Side-chain swaps in a minibinder against a tRNA deaminase

A lone tyrosine stands among the aliphatic, small and charged residues at one site on tRNA(adenine(34)) deaminase from Halobacteriales. That enzyme is our target, and a 67-residue minibinder meets it with two helices. All structures here are computed, so every effect on binding is a prediction and not a measurement.

Target sequence: MSGSTFDEFDHDSHMRTAFELAQEAAARGDRPFGSVLVRDDTAIMTDSNRVVTEDDIRRHPELHLAYRACQEYDPDERAEMVMYTSTEPCPMCAGGMRTAGFSRVVYSVGSDEIAAFTGNEPTVRSAEILDGISDVVGPVLNDEGRHVHREYDW

Starting binder: GSKLPKDDEEFFEFFFDMFSDYYEKYKKTGSLEGFSEKELRIAKAYAKSFKKQFPDYDIEFFDEALN

The two are predicted to dock like this:
């Protein structure tokens, strides 16, 4: 049994770290996305979006962390992890996260809201893609997350 | 950009195990005929998400999912 259950985690703190990572990405010229991978209420990996500045679609932070976790941890270990991400994963990233098998994915700004900011159509939600694999939880700190996106020049 | 794959096999190598169950199912028959309504909707969402980022890339599996 782990030292902390999910309900006992400091969700707000982890999500605020994701916001800081999103703001770092925006400052570099990438879209404002940030993600934190947590195990037992401790951040063990973080990433910010580098898709534009590194010209690499794999650098969506959700997908990159899923890839790194698959390289470094076995499935039972990954099933104990929770991803906190400033933005609900797009279908591409959610597809990759099926293999990672995290227990939960916690988002602040839903893909429906991102579609509005970017002028795009709404898409299939992460909860449908990850059904039976990972619980999708959100929105968390939605007003703060939306503020990060409003400051970004889409 | 040469960072992205040029065919379906390279695509799945490029993205670790993402879509592998859908791609393996597609590859066995060369079509989407055996996909459920839910699987088709998700495959289409994958294709749309990818094509928005890289509209000039032609991945056969995704092109069929979008039709």
């Amino acid at each position: 049994m782990s030292g902390s259950t999910f309900d006992e985690f400091d969700h707000d703190s982890h999500m605020r770290t994701a916001f800081e990572l999103a703001q770092e990405a925006a400052a570099r010229g990438d879209r404002p996305f940030g993600s934190v991978l947590v195990r037992d209420d401790t951040a063990i990996m973080t990433d910010s979006n580098r898709v534009v500045t590194e010209d690499d679609i794999r650098r969506h932070p959700e997908l990159h962390l899923a890839y790194r976790a698959c390289q470094e941890y076995d499935p039972d270990e990954r099933a104990e992890m929770v991803m906190y991400t400033s933005t609900e994963p797009c279908p591409m990233c959610a597809g990759g996260m099926r293999t990672a098998g995290f227990s939960r994915v916690v988002y602040s700004v839903g893909s429906d809201e991102i579609a509005a900011f970017t002028g795009n159509e709404p898409t299939v939600r992460s909860a449908e893609i990850l059904d039976g694999i990972s619980d999708v939880v959100g929105p968390v700190l939605n007003d703060e997350g939306r503020h990060v996106h409003r400051e970004y020049d889409w | 950009g040469s960072k992205l794959p040029k065919d379906d096999e390279e695509f799945f190598e490029f993205f670790f195990d993402m879509f592998s169950d859908y791609y393996e199912k597609y590859k066995k028959t060369g079509s989407l005929e055996g996909f459920s309504e839910k699987e088709l909707r998700i495959a289409k969402a994958y294709a749309k998400s990818f094509k928005k980022q890289f509209p000039d890339y032609d991945i056969e599996f995704f092109d069929e999912a979008l039709n």

Each variant is made from the running best, initially the starting binder, and its swaps carry forward only if it does better.

1. Binder Asp17, on helix 1, only grazes target Thr99. Is predicted binding better after D17Q, or not? Result: Not better; about the same. The variant cannot be placed reliably on the target, so its contacts offer no explanation.

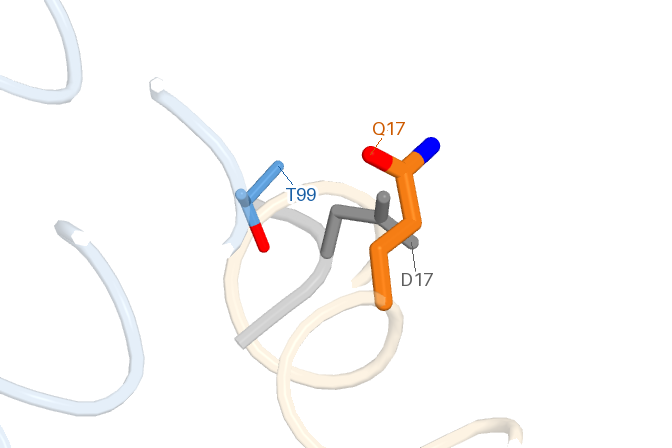
D17Q beside target Thr99, with the old side chain gray, the new one orange and the target's residues blue. Dashes in these pictures mark polar contacts in a single prediction; the text follows the consensus of the predictions, so the two can differ.

2. Binder Ser49, on helix 2, rests against target Pro91 and Met92, while binder Asp17 brushes target Thr99. Do D17K and S49D together make a better predicted binder? Result: No, it's much the same. The binder shifts, Lys17 finds no lasting partner, and Asp49 keeps only target Pro91. Gains and losses elsewhere may cancel.

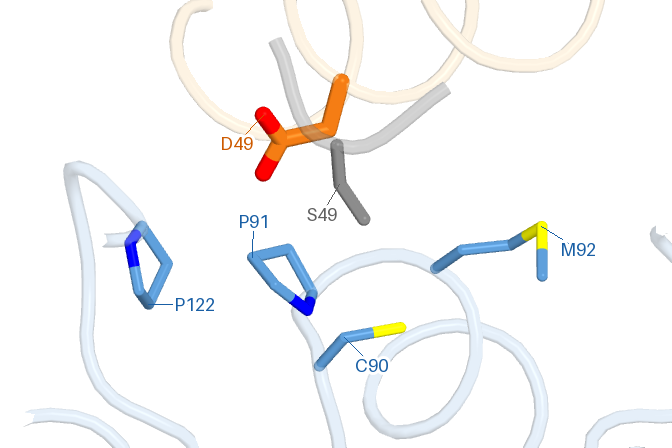
S49D with target Cys90, Pro91, Met92 and Pro122.

3. Binder Met18 lies over target Gly95 and Gly96, and binder Tyr46 meets target Pro91, Gly95 and Ile129. In which direction do M18F and Y46W shift affinity? Result: Upward; predicted affinity rises, and both swaps carry forward. Phe18 reaches target Leu63, Ala66, Tyr67, Gly96 and Thr99. Trp46 lies against target Pro91, Gly95 and Arg98 and hydrogen-bonds to the Pro91 backbone. Broad rings plausibly fill the space left by the target's glycines, though neither swap can be credited alone.

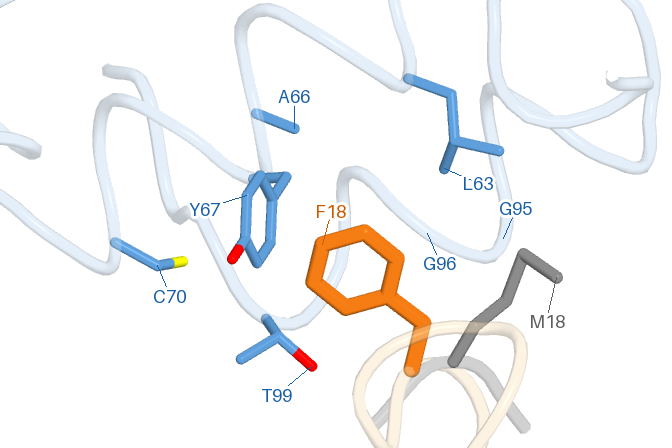
M18F among target Leu63, Ala66, Tyr67, Gly95, Gly96 and Thr99.

4. Binder Tyr22 skims target Arg98, and binder Trp46 engages target Pro91, Gly95 and Arg98. How would you rate Y22D with W46Y: helps, hurts, or neutral? Result: Hurts predicted binding. No dependable placement emerges. Losing the indole's hydrogen bond may matter, but the new aspartate could also be responsible.

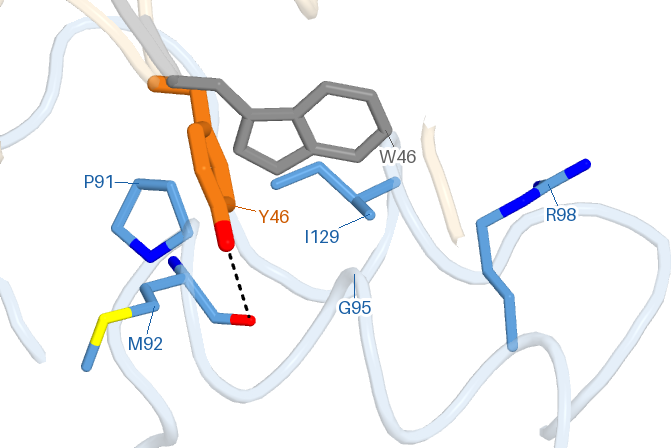
W46Y with target Pro91, Met92, Gly95, Arg98 and Ile129.

5. Binder Phe18 covers the patch around target Leu63 and Gly96, and binder Ala45 touches target Pro91 and Val124. For F18V with A45I, which way does binding move, if at all? Result: Downward: modelled binding deteriorates. The binder's position becomes uncertain. Valine may be too short to replace the ring, or isoleucine may crowd helix 2 against the target.

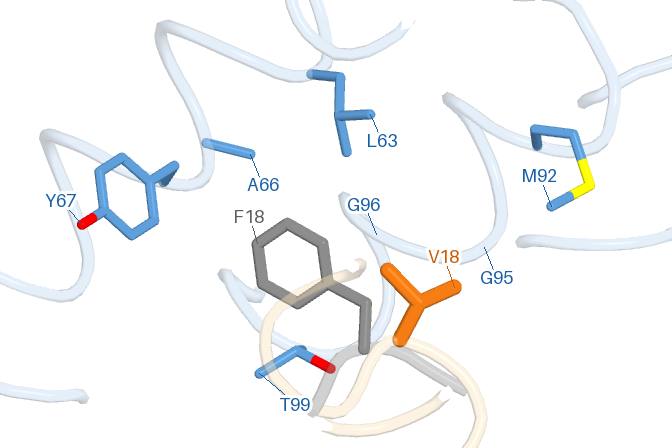
F18V with target Leu63, Ala66, Tyr67, Gly96 and Thr99.

6. F18Y adds a hydroxyl to the binder ring that contacts target Leu63, Ala66, Tyr67, Gly96 and Thr99. Is binding better afterward, or not? Result: Not. It's predicted to be worse. The model settles on no trustworthy arrangement, but a hydroxyl may be costly to bury against this largely nonpolar patch.

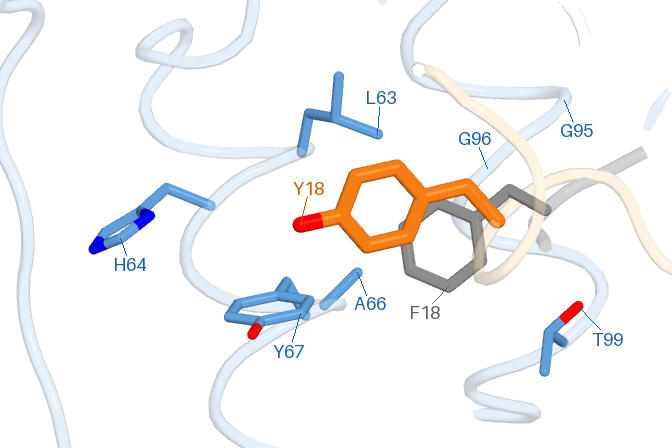
F18Y with target Leu63, His64, Ala66, Tyr67, Gly96 and Thr99.

7. Binder Gln53, at the end of helix 2, leans on target Ile57. Does Q53I make this a better binder? Result: Yes, a far better one by prediction, and it becomes the running best. Ile53 contacts target Ile57 and Arg58. Binder Phe11, Ser49 and Lys52 pick up target Tyr67, Met92 and Ile57, respectively, while binder Ala45 leaves target Val124 and binder Phe54 leaves target Ile57. A branched hydrocarbon probably suits this target loop better than an amide and may help reseat the binder.

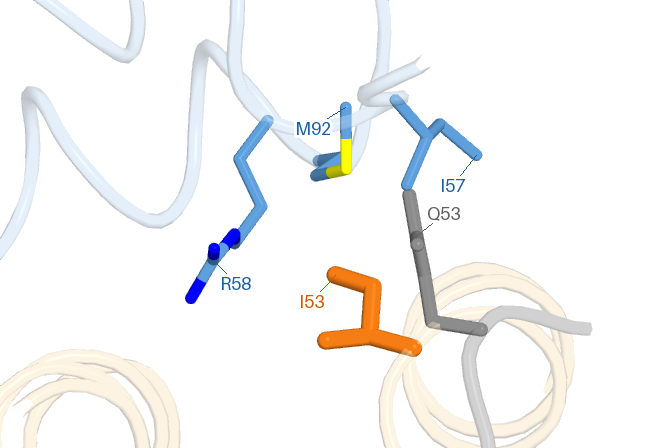
Q53I near target Ile57, Arg58 and Met92, with the old binder laid onto the new pose.

8. In the running best, binder Phe14 now occupies the patch formed by target Leu63, Ala66, Tyr67, Cys70, Gly96 and Thr99. Which way do you predict F14I shifts affinity? Result: Downward; computed affinity drops sharply. Ile14 keeps no consistent hold on the target, suggesting that a shorter, branched side chain cannot span what the ring covers.

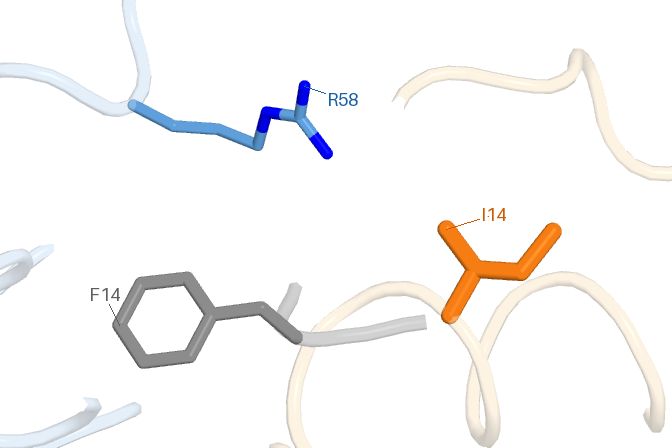
F14I and target Arg58, with the old binder laid onto the new pose.

9. F14Q puts a flexible amide in place of the same binder ring, which spans the patch from target Leu63 to Thr99. Does it help, hurt, or stay neutral? Result: It hurts predicted binding badly. Gln14 retains target Cys70 and Thr99, with a backbone hydrogen bond to the latter, while binder Trp46 loses its bond to target Pro91. New polar contacts apparently cannot repay the lost aromatic packing.

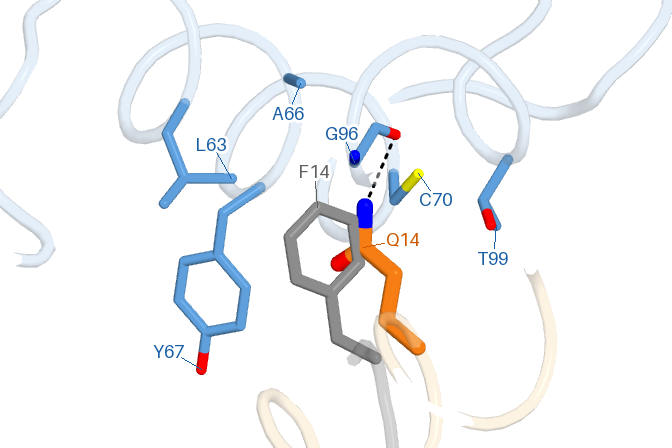
F14Q among target Leu63, Ala66, Tyr67, Cys70, Gly96 and Thr99.

10. Binder Ala45 touches target Pro91, and binder Trp46 bonds to that proline's backbone while covering target Gly95 and Arg98. For A45Y with W46V, what is the direction of any change? Result: Downward: predicted binding deteriorates greatly. Tyr45 reaches target Pro91, Thr123 and Val124, but Val46 makes no stable contact. Removing the indole is a likely cause, although the swaps are not tested separately.

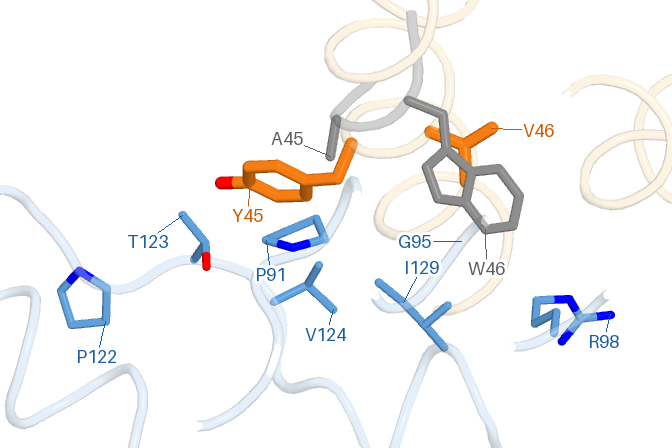
W46V and A45Y with target Pro91, Gly95, Arg98, Thr123 and Val124.

11. Binder Ser49 sits against target Met92. Is modelled binding better after S49I, or not? Result: Not better; essentially unchanged. Ile49 touches both Pro91 and Met92 of the target, and the binder's N-terminal loop gains contacts. However, binder Phe11 loses target Tyr67, and binder Phe14 loses target Gly96 and Thr99, which may offset the gains.

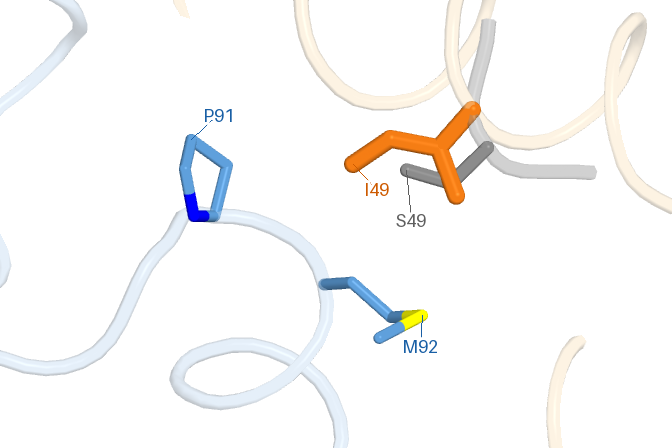
S49I beside target Pro91 and Met92.

12. Binder Lys52 lies along target Ile57. Does the charge reversal K52E make a better binder? Result: No, a worse one in the prediction. Glu52 still touches target Ile57, but binder Ile53 no longer does, and binder Trp46 loses its hydrogen bond to target Pro91. The cost may come from disturbing the fit of helix 2, despite some new contacts from helix 1.

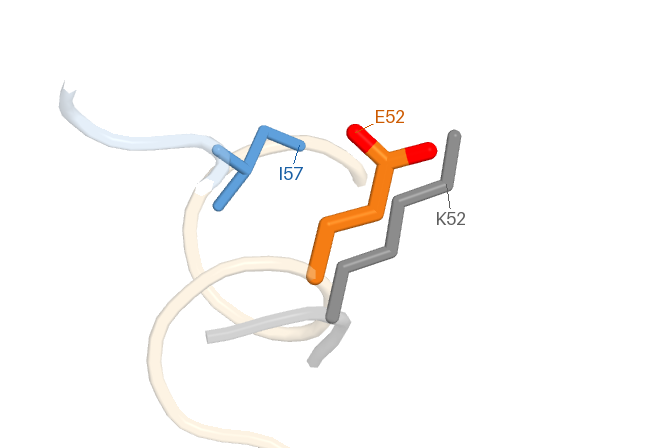
K52E beside target Ile57.

13. Binder Arg41 forms a salt bridge with target Glu128. In which direction does R41K shift affinity? Result: Neither direction; predicted affinity is about unchanged. Lys41 gives up the bridge and rests on target Val124. That ion pair seems dispensable, perhaps because water competes well for both charges.

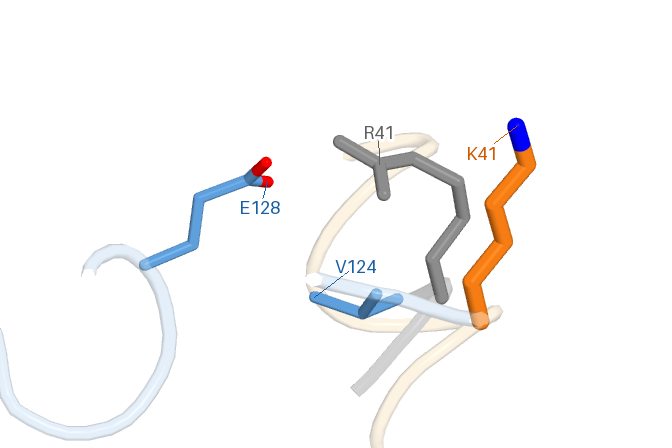
R41K with target Val124 and Glu128.

14. Binder Phe11 nestles against target Arg58, Leu63 and Tyr67. How do you rate F11W: helps, hurts, or neutral? Result: Hurts, with a large predicted loss. Trp11 keeps the same partners, and binder Glu10 even gains a hydrogen bond to target Tyr67. The contacts do not explain this outcome.

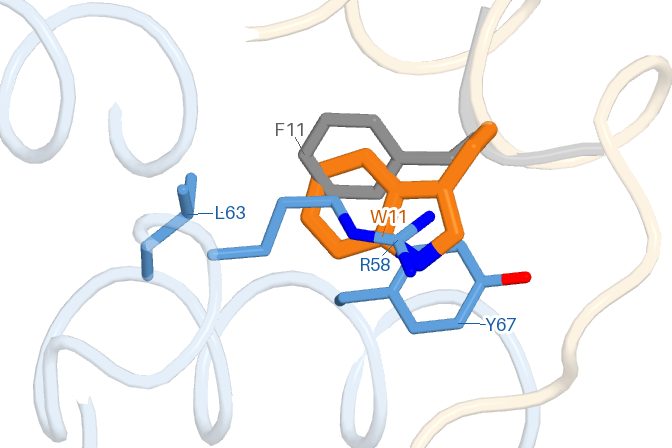
F11W with target Arg58, Leu63 and Tyr67.

15. Binder Ala45 offers just a methyl group to target Pro91. For the A45H variant, which way does binding move, if at all? Result: Upward: computed binding improves, and His45 joins the running best. It keeps target Pro91 and adds target Thr123. The extra reach probably helps; Tyr45 also reaches that threonine, but in a variant lacking Trp46.

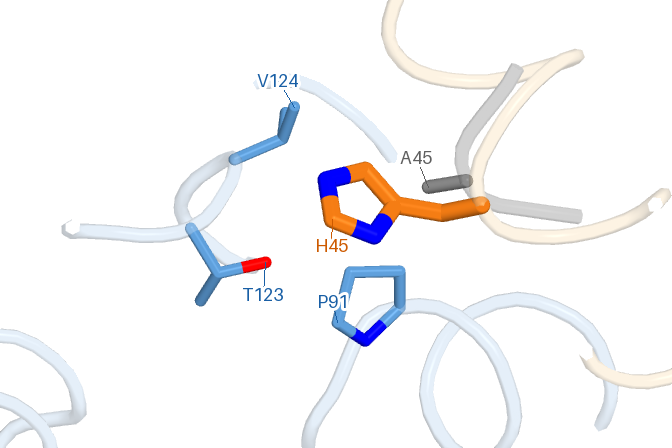
A45H with target Pro91, Thr123 and Val124.

16. Binder Ser49 still contacts target Met92. Is binding better after S49D alone, or not? Result: Not better; predicted to be about the same. Asp49 keeps that contact, and binder Phe15 and Phe18 also reach the methionine. With serine, isoleucine and aspartate faring alike, this position appears tolerant.

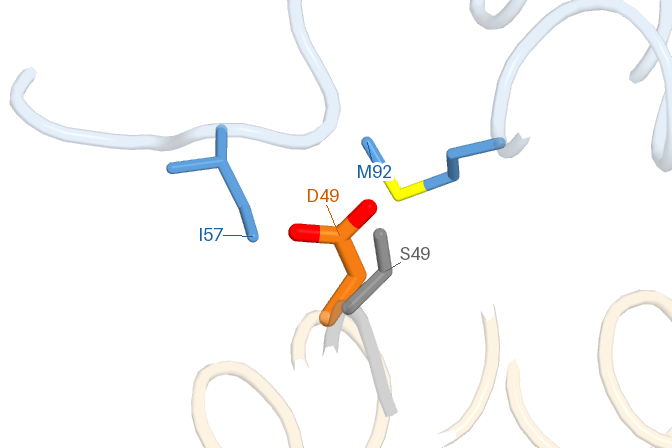
S49D with target Ile57 and Met92.

17. Binder Phe18 now covers target Leu63, Gly95 and Gly96, with backbone hydrogen bonds to target Arg98 and Thr99, and binder Arg41 rests on target Val124. Do F18L and R41K make a better binder? Result: No, a far worse one, as modelled. Leu18 retains only target Gly95 and the Arg98 bond, while Lys41 stays on target Val124. Since R41K alone is neutral in an earlier background, losing the ring is the likelier cause.

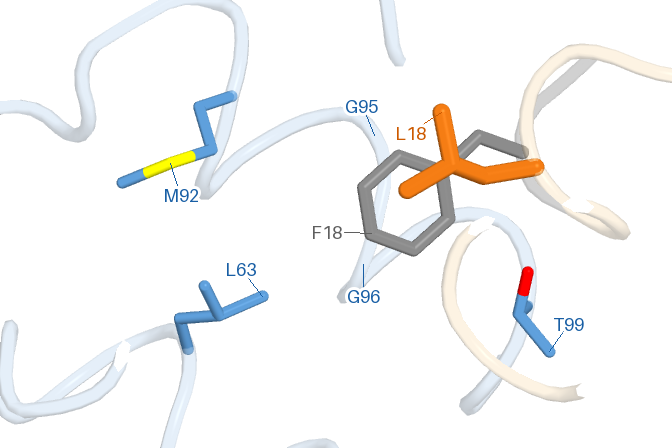
F18L with target Leu63, Met92, Gly95, Gly96 and Thr99.

18. Binder Lys52 runs its long side chain past target Ile57, touching it. Which way does K52L shift affinity? Result: Downward; expected affinity drops steeply. Leu52 scarcely reaches target Ile57, binder Phe18 loses target Gly96, and both binder Phe18 and Asp21 lose their polar links to target Arg98. As glutamate also does worse here, lysine's length, its positive charge, or both may matter.

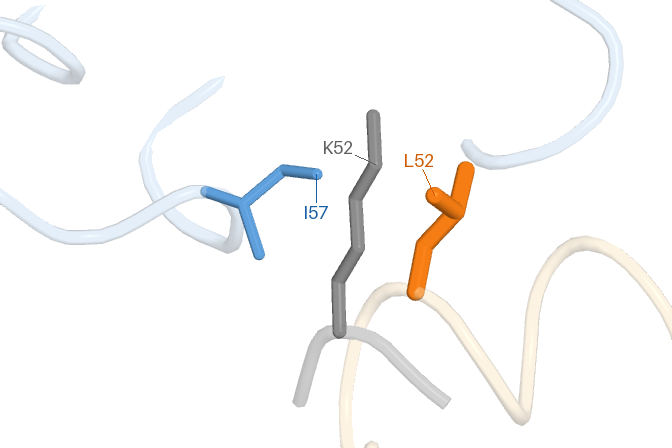
K52L beside target Ile57.

The overall best is variant 15, which carries M18F, A45H, Y46W and Q53I. It is predicted to bind far better than the starting design, and its interface is modelled with confidence.

Final binder: GSKLPKDDEEFFEFFFDFFSDYYEKYKKTGSLEGFSEKELRIAKHWAKSFKKIFPDYDIEFFDEALN

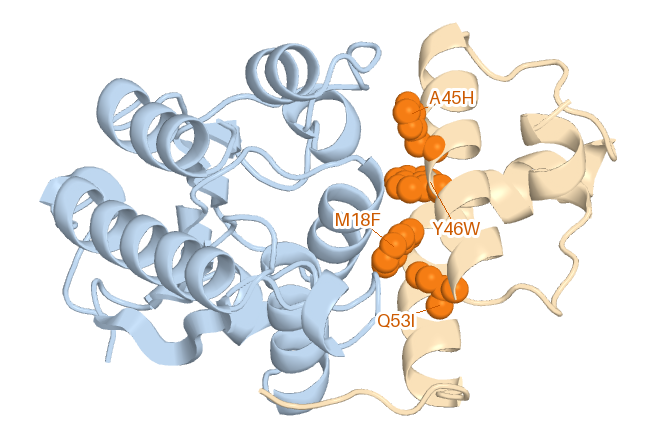
The whole final complex, with the target pale blue, the binder pale orange and the side chains that differ from the start as orange spheres.

What, then, does this target want? On binder helix 1, the predictions favor phenylalanine at positions 11, 14 and 18, together covering the target surface around Leu63, Tyr67, Gly95, Gly96 and Thr99. On helix 2, they favor tryptophan at 46, hydrogen-bonded to the target's Pro91 backbone, although that position is only ever changed alongside another. They also favor histidine at 45, reaching target Thr123, and lysine at 52 with isoleucine at 53, both against target Ile57. Binder position 49 accepts varied chemistry, 41 accepts arginine or lysine, and swaps at 17 make little apparent difference.

The predictions argue against enlarging binder Phe11 to tryptophan, trading the rings at 14, 18 or 46 for smaller side chains, adding a hydroxyl at 18, and replacing Lys52 with glutamate or leucine. They favor nonpolar side chains of the right shape and reach for each patch, and give no consistent reward for added bulk or hydrophobicity alone.